User: The target, an SRPBCC family protein from Paenibacillus, is MRFEMQSVMNSSPEELWRYLSDTRIFRQVAAPLMTFESMDHKGLPANWAEGKSYKLAMRAFGVVPLGHHSITFVAIDEHSRSVKTRETGLLIRSWRHTMKVVVDSNDKTIFRDELDVRNGLLTWPTFVGAYLFFGYRHWRFKRLIDKGVLAEDRE

The starting nanobody is EVQLVESGGGLVQPGGSLRLSCAASGVTGSITTMGWFRQAPGKGREFVATHISYSNGVRTNYADSVKGRFTISRDNAGNSVYLQMNSLRAEDTAVYYCLFLIFYRSRRYAVYKYWGQGTQVTVSS

Co-folded model of the target and the binder:
């Protein structure tokens, strides 16, 4: 099953693109609905890297374990501001995700998520859960940008 | 180094007005967001207002408690932000902090957050 979700963000496209590459903002935007903890003892790097895989422990509301997931950043294209990922986990067979930063005809910055999920008999429940999660993620990201409360840089 | 200088605080009666100012110096990146937060005695720091500007747009955001009374604005030529506070109430008594978010293309992290030292606003009859 495949869906697309997009939202207008109150930032420049360059700023939004940099926010998407920041691993702390990824975690901040998902919280508290979903929490992700790196299974690497060194934690996550500051930015996602093309060709790298990251193993994460997922929890709903910080307490309900949802298992271990591997996220592979298959492509990070600076020119088109597009990120492609594949996610695999215990209950997820095929998860292909594209994040894009685009500028519409009114010069508004658009954050776009595209998802193609295949999970056998679990495809429909997985699709509904993903749709709700991405809806939350879009709302949360916009709120954090609007209030200037994005995660503080470590420098 | 980036430095933020706040001014305009003071003592005012309920229903009065104050204008806060915050000027940034030493800025080498792009200022993307300017804002005001406040902290009342015994409370955490709370959002008041933000002014977000980007290539083709401006967005202002306000806490519900200050909408219609406070106006955030920016100096188009400079690195200054203002908060016009009208119809002040006792509950507006707090230390007000300015906030600048600065974007750097070449640095490791996308955004750097800078706070002012704070200016006291007291609303008392």
């Amino acid at each position: 099953m495949r869906f697309e979700m997009q939202s207008v963000m109150n930032s420049s496209p360059e700023e939004l693109w940099r926010y998407l590459s920041d691993t702390r903002i990824f975690r901040q935007v998902a919280a508290p609905l979903m929490t992700f903890e790196s299974m690497d003892h060194k934690g996550l790097p500051a930015n996602w890297a093309e060709g790298k895989s990251y193993k994460l422990a997922m929890r709903a509301f910080g307490v309900v374990p949802l298992g271990h997931h591997s996220i592979t950043f298959v492509a990070i294209d600076e020119h088109s501001r597009s990120v492609k990922t594949r996610e695999t986990g215990l209950l997820i067979r095929s998860w292909r995700h594209t994040m894009k930063v685009v500028v519409d005809s009114n010069d508004k910055t658009i954050f776009r998520d595209e998802l193609d999920v295949r999970n056998g008999l679990l495809t429909w429940p997985t699709f509904v859960g993903a749709y709700l999660f991405f809806g939350y993620r879009h709302w949360r990201f916009k709120r954090l940008i609007d209030k200037g409360v994005l995660a503080e840089d470590r420098e | 180094e980036v430095q933020l200088v706040e001014s305009g605080g003071g003592l005012v009666q309920p229903g009065g007005s104050l204008r806060l100012s915050c000027a940034a110096s030493g800025v080498t990146g792009s200022i993307t967001t300017m804002g005001w937060f406040r902290q009342a005695p015994g409370k955490g720091r709370e959002f008041v207002a933000t002014h977000i500007s980007y290539s083709n747009g401006v967005r202002t955001n306000y806490a519900d408690s200050v909408k219609g009374r406070f106006t955030i604005s920016r100096d188009n030529a400079g690195n200054s932000v203002y908060l016009q506070m009208n119809s002040l109430r006792a509950e507006d008594t707090a230390v007000y902090y300015c906030l600048f978010l600065i974007f750097y293309r070449s640095r490791r992290y996308a955004v750097y957050k800078y706070w002012g030292q704070g200016t006291q606003v007291t609303v008392s009859s």

Where do they meet?

Advisor: Numbering each chain sequentially, the binder's CDR2 lies near target Asn10 and Asp146, its framework covers Lys147 and Val149, and CDR1 and CDR3 meet the helix bearing Glu15. All structures and binding outcomes here are predictions, with no measurements behind them.

User: The first candidate gives the binder lysine in place of Arg59 and glutamine in place of Tyr112. Gain or loss?

Advisor: A predicted gain, and both carry forward. In CDR2, lysine rests against target Asn10 as arginine does. In CDR3, glutamine grazes target Glu152 and Arg154 instead of Asp153. These small shifts leave the gain unexplained.

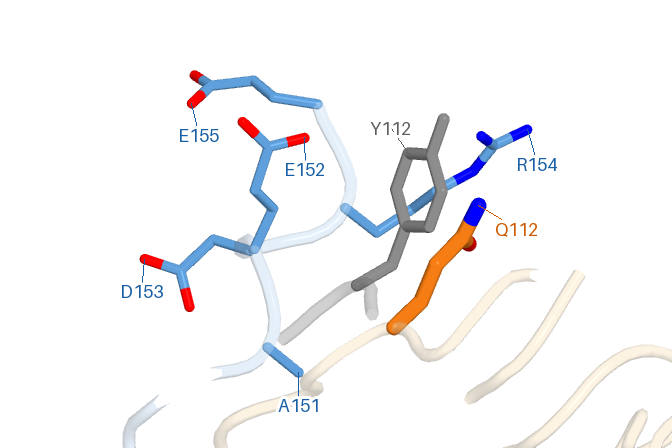
Glutamine replacing Tyr112 near target Glu152, Asp153 and Arg154, with the old side chain gray, the new orange and the target blue. These views use one predicted model apiece and draw its polar contacts as dashes; some don't hold up in repeat predictions, and the text doesn't count them.

User: Label arginine in place of Lys113 as gain, loss or neutral.

Advisor: A modelled gain, also kept. This CDR3 position retains its salt bridge to target Asp153 and backbone hydrogen bonds with Glu152 and Arg154. Arginine adds a hydrogen bond to the target's Gly148 backbone, perhaps outweighing lost packing there by binder Leu99 and its own on Ala151.

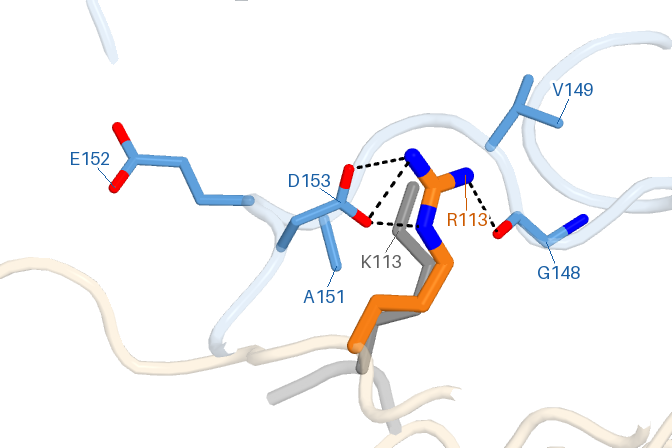
Arginine replacing Lys113 near target Gly148 and Asp153.

User: Is lysine in place of Ile52, with tyrosine in place of Arg107, neutral?

Advisor: No, it is predicted to be very detrimental, so both are dropped. Lysine keeps isoleucine's contacts with target Asn10 and Asp146 and adds Ile145, while tyrosine removes a like charge near target Arg154. However, binder Thr32 loses its hydrogen bond and packing with target Glu15. Crowding a charge into position 52 may shift the binder, though either substitution could be responsible.

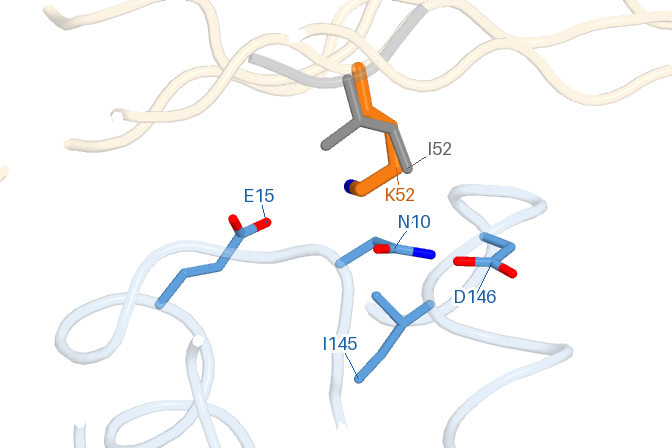
Lysine replacing Ile52 near target Asn10, Ile145 and Asp146.

User: Is phenylalanine in place of Tyr54 a gain or a loss?

Advisor: Seemingly neither in the prediction, so tyrosine stays. Hydrogen bonds to target Asn10 and Lys108 disappear, but the ring still lies against Asn10 and Ser11, suggesting the hydroxyl contributes little.

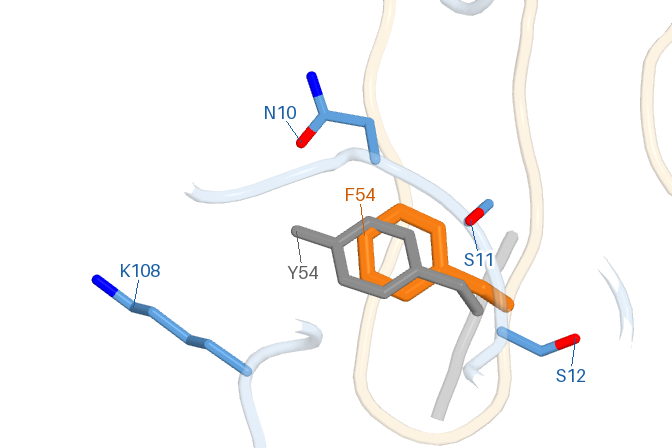
Phenylalanine replacing Tyr54 near target Asn10, Ser11 and Lys108.

User: Label glutamate in place of Leu99, with histidine in place of Tyr109.

Advisor: A large predicted loss, and neither is kept. In the best design so far, leucine brushes target Gly148 and tyrosine rests on Ala46 and Glu152. The candidate cannot be placed reliably, so its contacts are unknown. Burying a charge at CDR3's base is one possible cause.

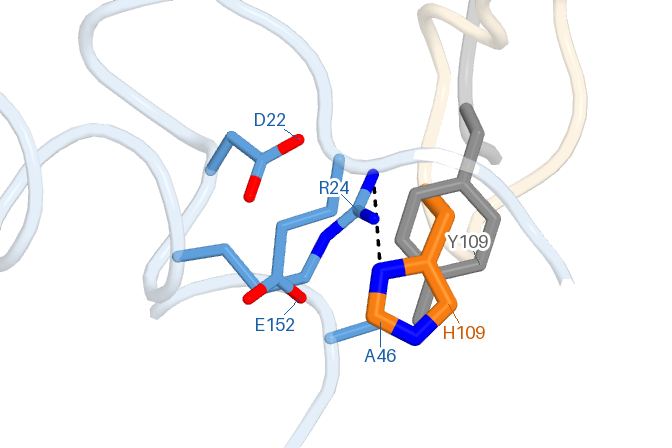
Histidine replacing Tyr109 near target Ala46 and Glu152.

User: Is alanine in place of Asn56, with tyrosine in place of Arg113, neutral?

Advisor: No, predicted binding is far worse, and both are discarded. Position 56 only skims target Asp107 either way. Tyrosine packs against target Leu150 but loses arginine's salt bridge and hydrogen bonds, making it the likelier cause.

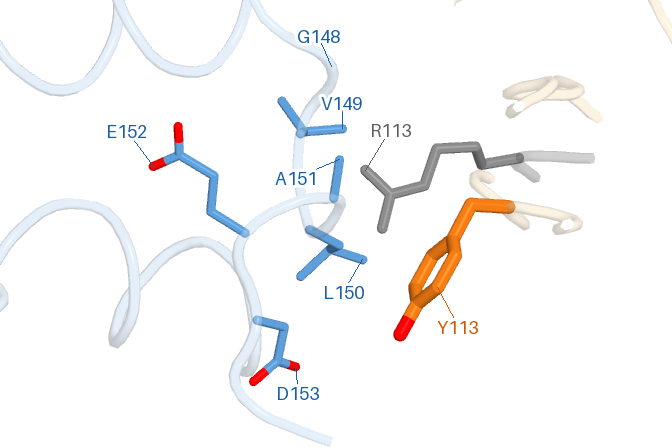
Tyrosine replacing Arg113 near target Leu150 and Asp153.

User: Does lysine in place of Val111 bring a gain or a loss?

Advisor: A large computed loss, so valine stays. Valine nestles among target Glu15, Tyr19 and Ala151, whereas lysine keeps only Tyr19. New hydrogen bonds elsewhere do not compensate. This spot probably suits a compact, nonpolar side chain.

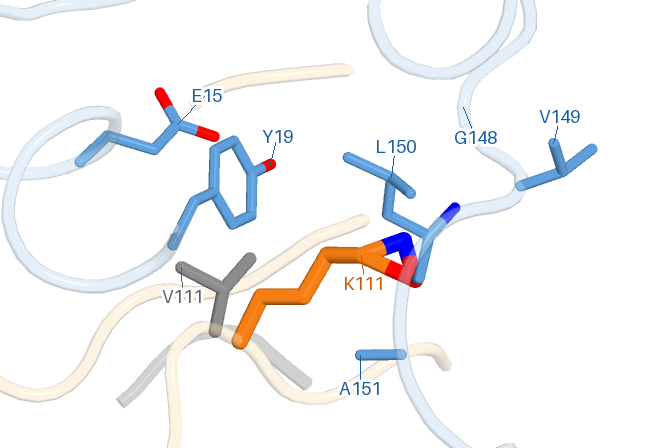
Lysine replacing Val111 near target Glu15, Tyr19 and Ala151.

User: Label asparagine in place of Phe103, with lysine in place of Tyr109.

Advisor: A predicted loss, and neither is retained. Phenylalanine covers target Glu14 and Glu15, asparagine only Glu15. Lysine gives up tyrosine's packing and brings positive charge near target Arg154. Reduced nonpolar surface, repulsion or both could be responsible.

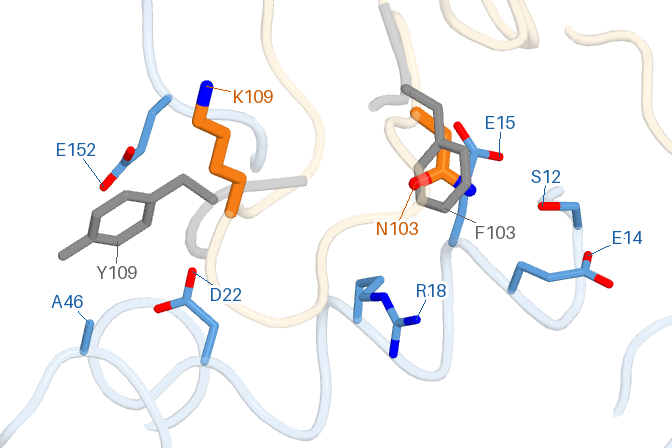
Asparagine replacing Phe103 and lysine replacing Tyr109, near target Glu14, Glu15 and Glu152.

User: Is asparagine in place of Gly57, with glycine in place of Tyr109, neutral?

Advisor: No, it is predicted to be beneficial, and both join the best design so far. Gly57 has no stable contact, while asparagine hydrogen-bonds to target Lys108 and the Asp107 backbone. Gly109 gives up packing and merely grazes target Arg18. The new CDR2 bonds plausibly explain the gain, though the substitutions come together.

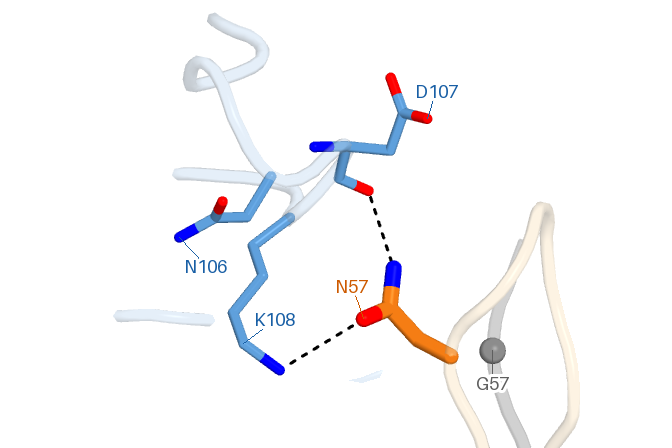
Asparagine replacing Gly57 near target Asp107 and Lys108.

User: Is leucine in place of Phe103, with lysine in place of Arg113, a gain or a loss?

Advisor: Apparently a wash in the model, so neither is adopted. Leucine holds target Glu14 but releases Glu15. Lysine preserves the Asp153 salt bridge and bonds to the target backbone at Val149 instead of Gly148, which may explain why it suffices here.

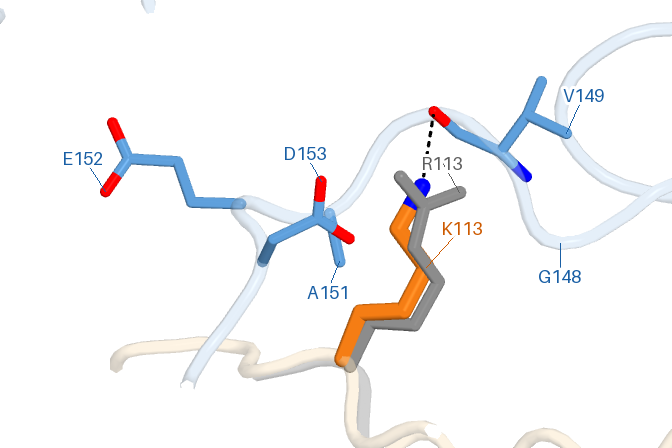
Lysine replacing Arg113 near target Gly148, Val149 and Asp153.

User: Label arginine in place of Lys59, with tyrosine in place of Gln112.

Advisor: Neutral as modelled, so nothing changes. Old and new residues alike touch target Asn10 and Arg154, respectively. The first candidate's advantage is not evident in this setting.

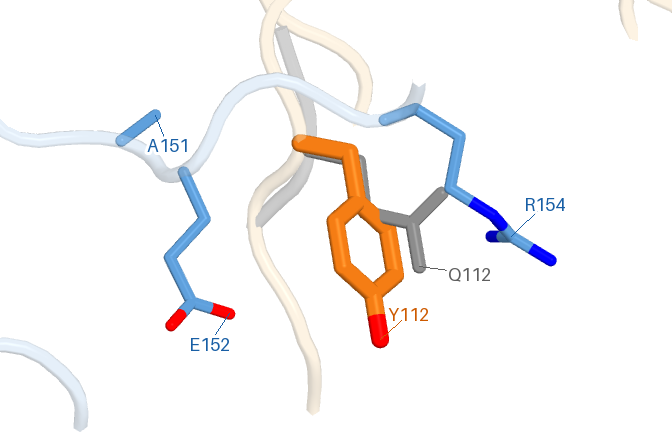
Tyrosine replacing Gln112 near target Glu152 and Arg154.

User: Is phenylalanine in place of Tyr54, with tyrosine in place of Gly109, neutral?

Advisor: Yes, predicted neutral, and neither is kept. Phenylalanine loses a hydrogen bond to the target's Met9 backbone but keeps its packing. Tyr109 settles against target Ala46, Glu152 and Arg154 without evident benefit. Since restoring it seems harmless, Asn57 probably accounts for the earlier gain.

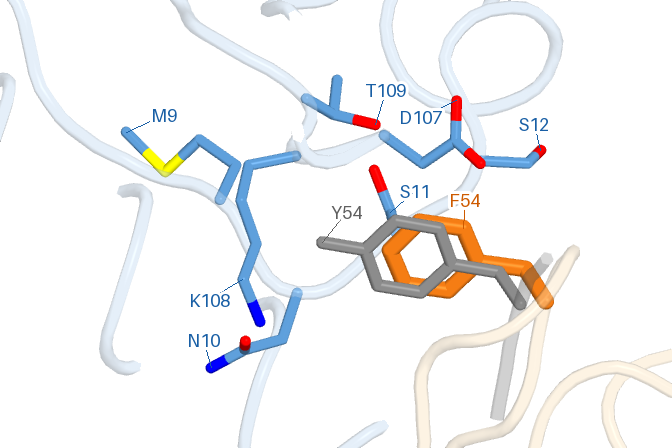
Phenylalanine replacing Tyr54 near target Met9, Asn10 and Ser12.

User: Is aspartate in place of Ser55, with leucine in place of Arg113, a gain or a loss?

Advisor: A large predicted loss, and both are rejected. No dependable binding arrangement emerges. Serine rests on target Asp107, which could repel aspartate, and leucine cannot form arginine's salt bridge with Asp153. Either might be responsible.

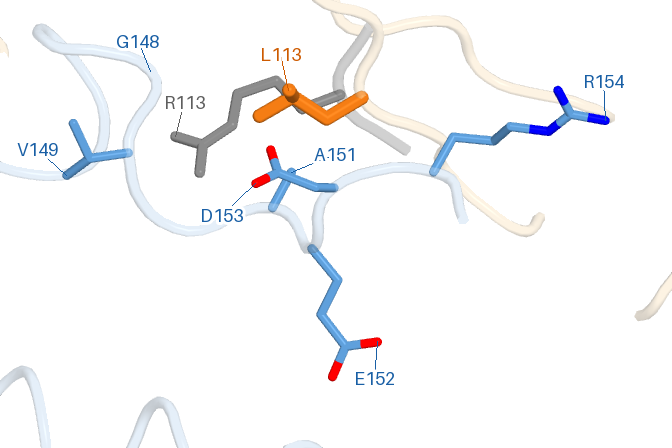
Leucine replacing Arg113, overlaid on the earlier design's pose near target Gly148 and Asp153.

User: Label phenylalanine in place of Tyr54 alone, now alongside Asn57.

Advisor: Neutral by prediction, so tyrosine remains. The bond to target Met9 goes, as does binder Ser55's contact with Asp107, but packing on Asn10, Ser11 and Ser12 persists. The ring appears sufficient.

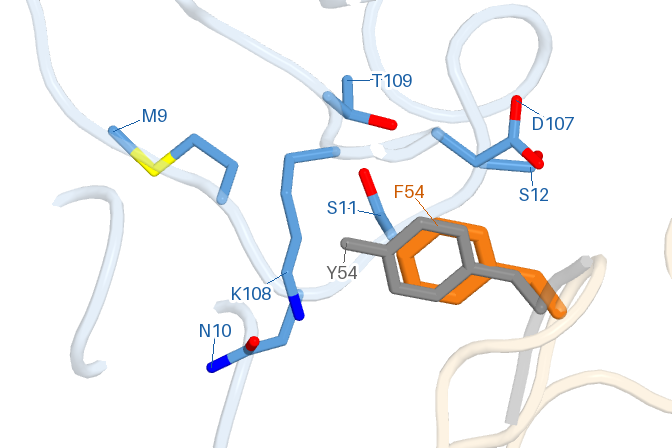
Phenylalanine replacing Tyr54 near target Met9, Ser11 and Ser12.

User: Is leucine in place of both Arg108 and Tyr114 neutral?

Advisor: Yes, as computed, and neither carries forward. Binder Arg108's backbone hydrogen bond to target Arg18 and Tyr114's packing on target Arg154 both dwindle to glancing contacts, suggesting they are dispensable.

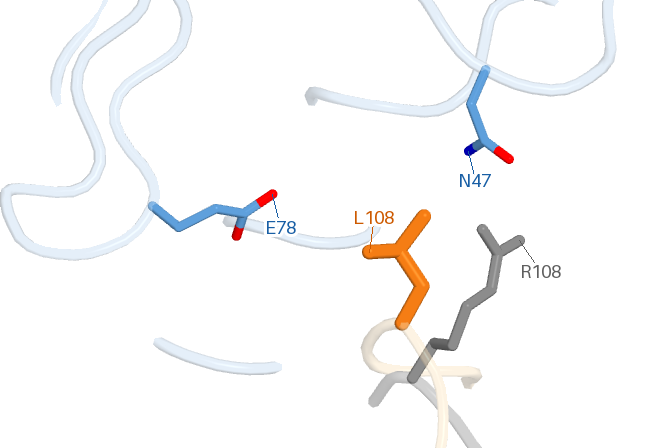
Leucine replacing Arg108, with target Asn47 and Glu78.

User: Which design is best overall?

Advisor: The one with Asn57, Lys59, Gly109, Gln112 and Arg113, confidently modelled and predicted to bind far better than the start: EVQLVESGGGLVQPGGSLRLSCAASGVTGSITTMGWFRQAPGKGREFVATHISYSNNVKTNYADSVKGRFTISRDNAGNSVYLQMNSLRAEDTAVYYCLFLIFYRSRRGAVQRYWGQGTQVTVSS

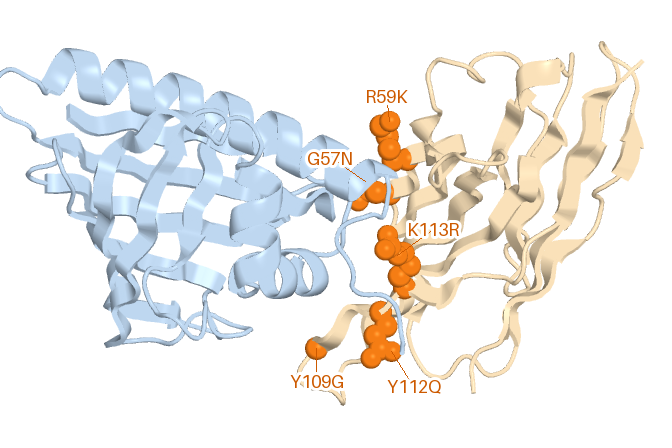
The final complex, target pale blue and binder pale orange, with changed side chains as orange spheres.

User: What does this target want from a binder?

Advisor: The predictions favor a positive residue at binder position 113, pairing with target Asp153 and bonding to the nearby backbone. Arginine has the edge, though lysine can serve. They also favor compact valine at 111 against target Tyr19 and Ala151, asparagine at 57 reaching target Asp107 and Lys108, an aromatic ring at 54, and probably a nonpolar residue at 103.

Binder Thr32, Phe37, Phe47, Thr50 and Asn61 contact the target in both the starting and final designs, but their alternatives are untested. Positions 108, 112 and 114 appear more forgiving.

The clearest thing to avoid is lysine at 111. Uncharged residues at 113 and new charges at 52, 55, 99 or 109 also look risky, though that evidence comes only from paired substitutions.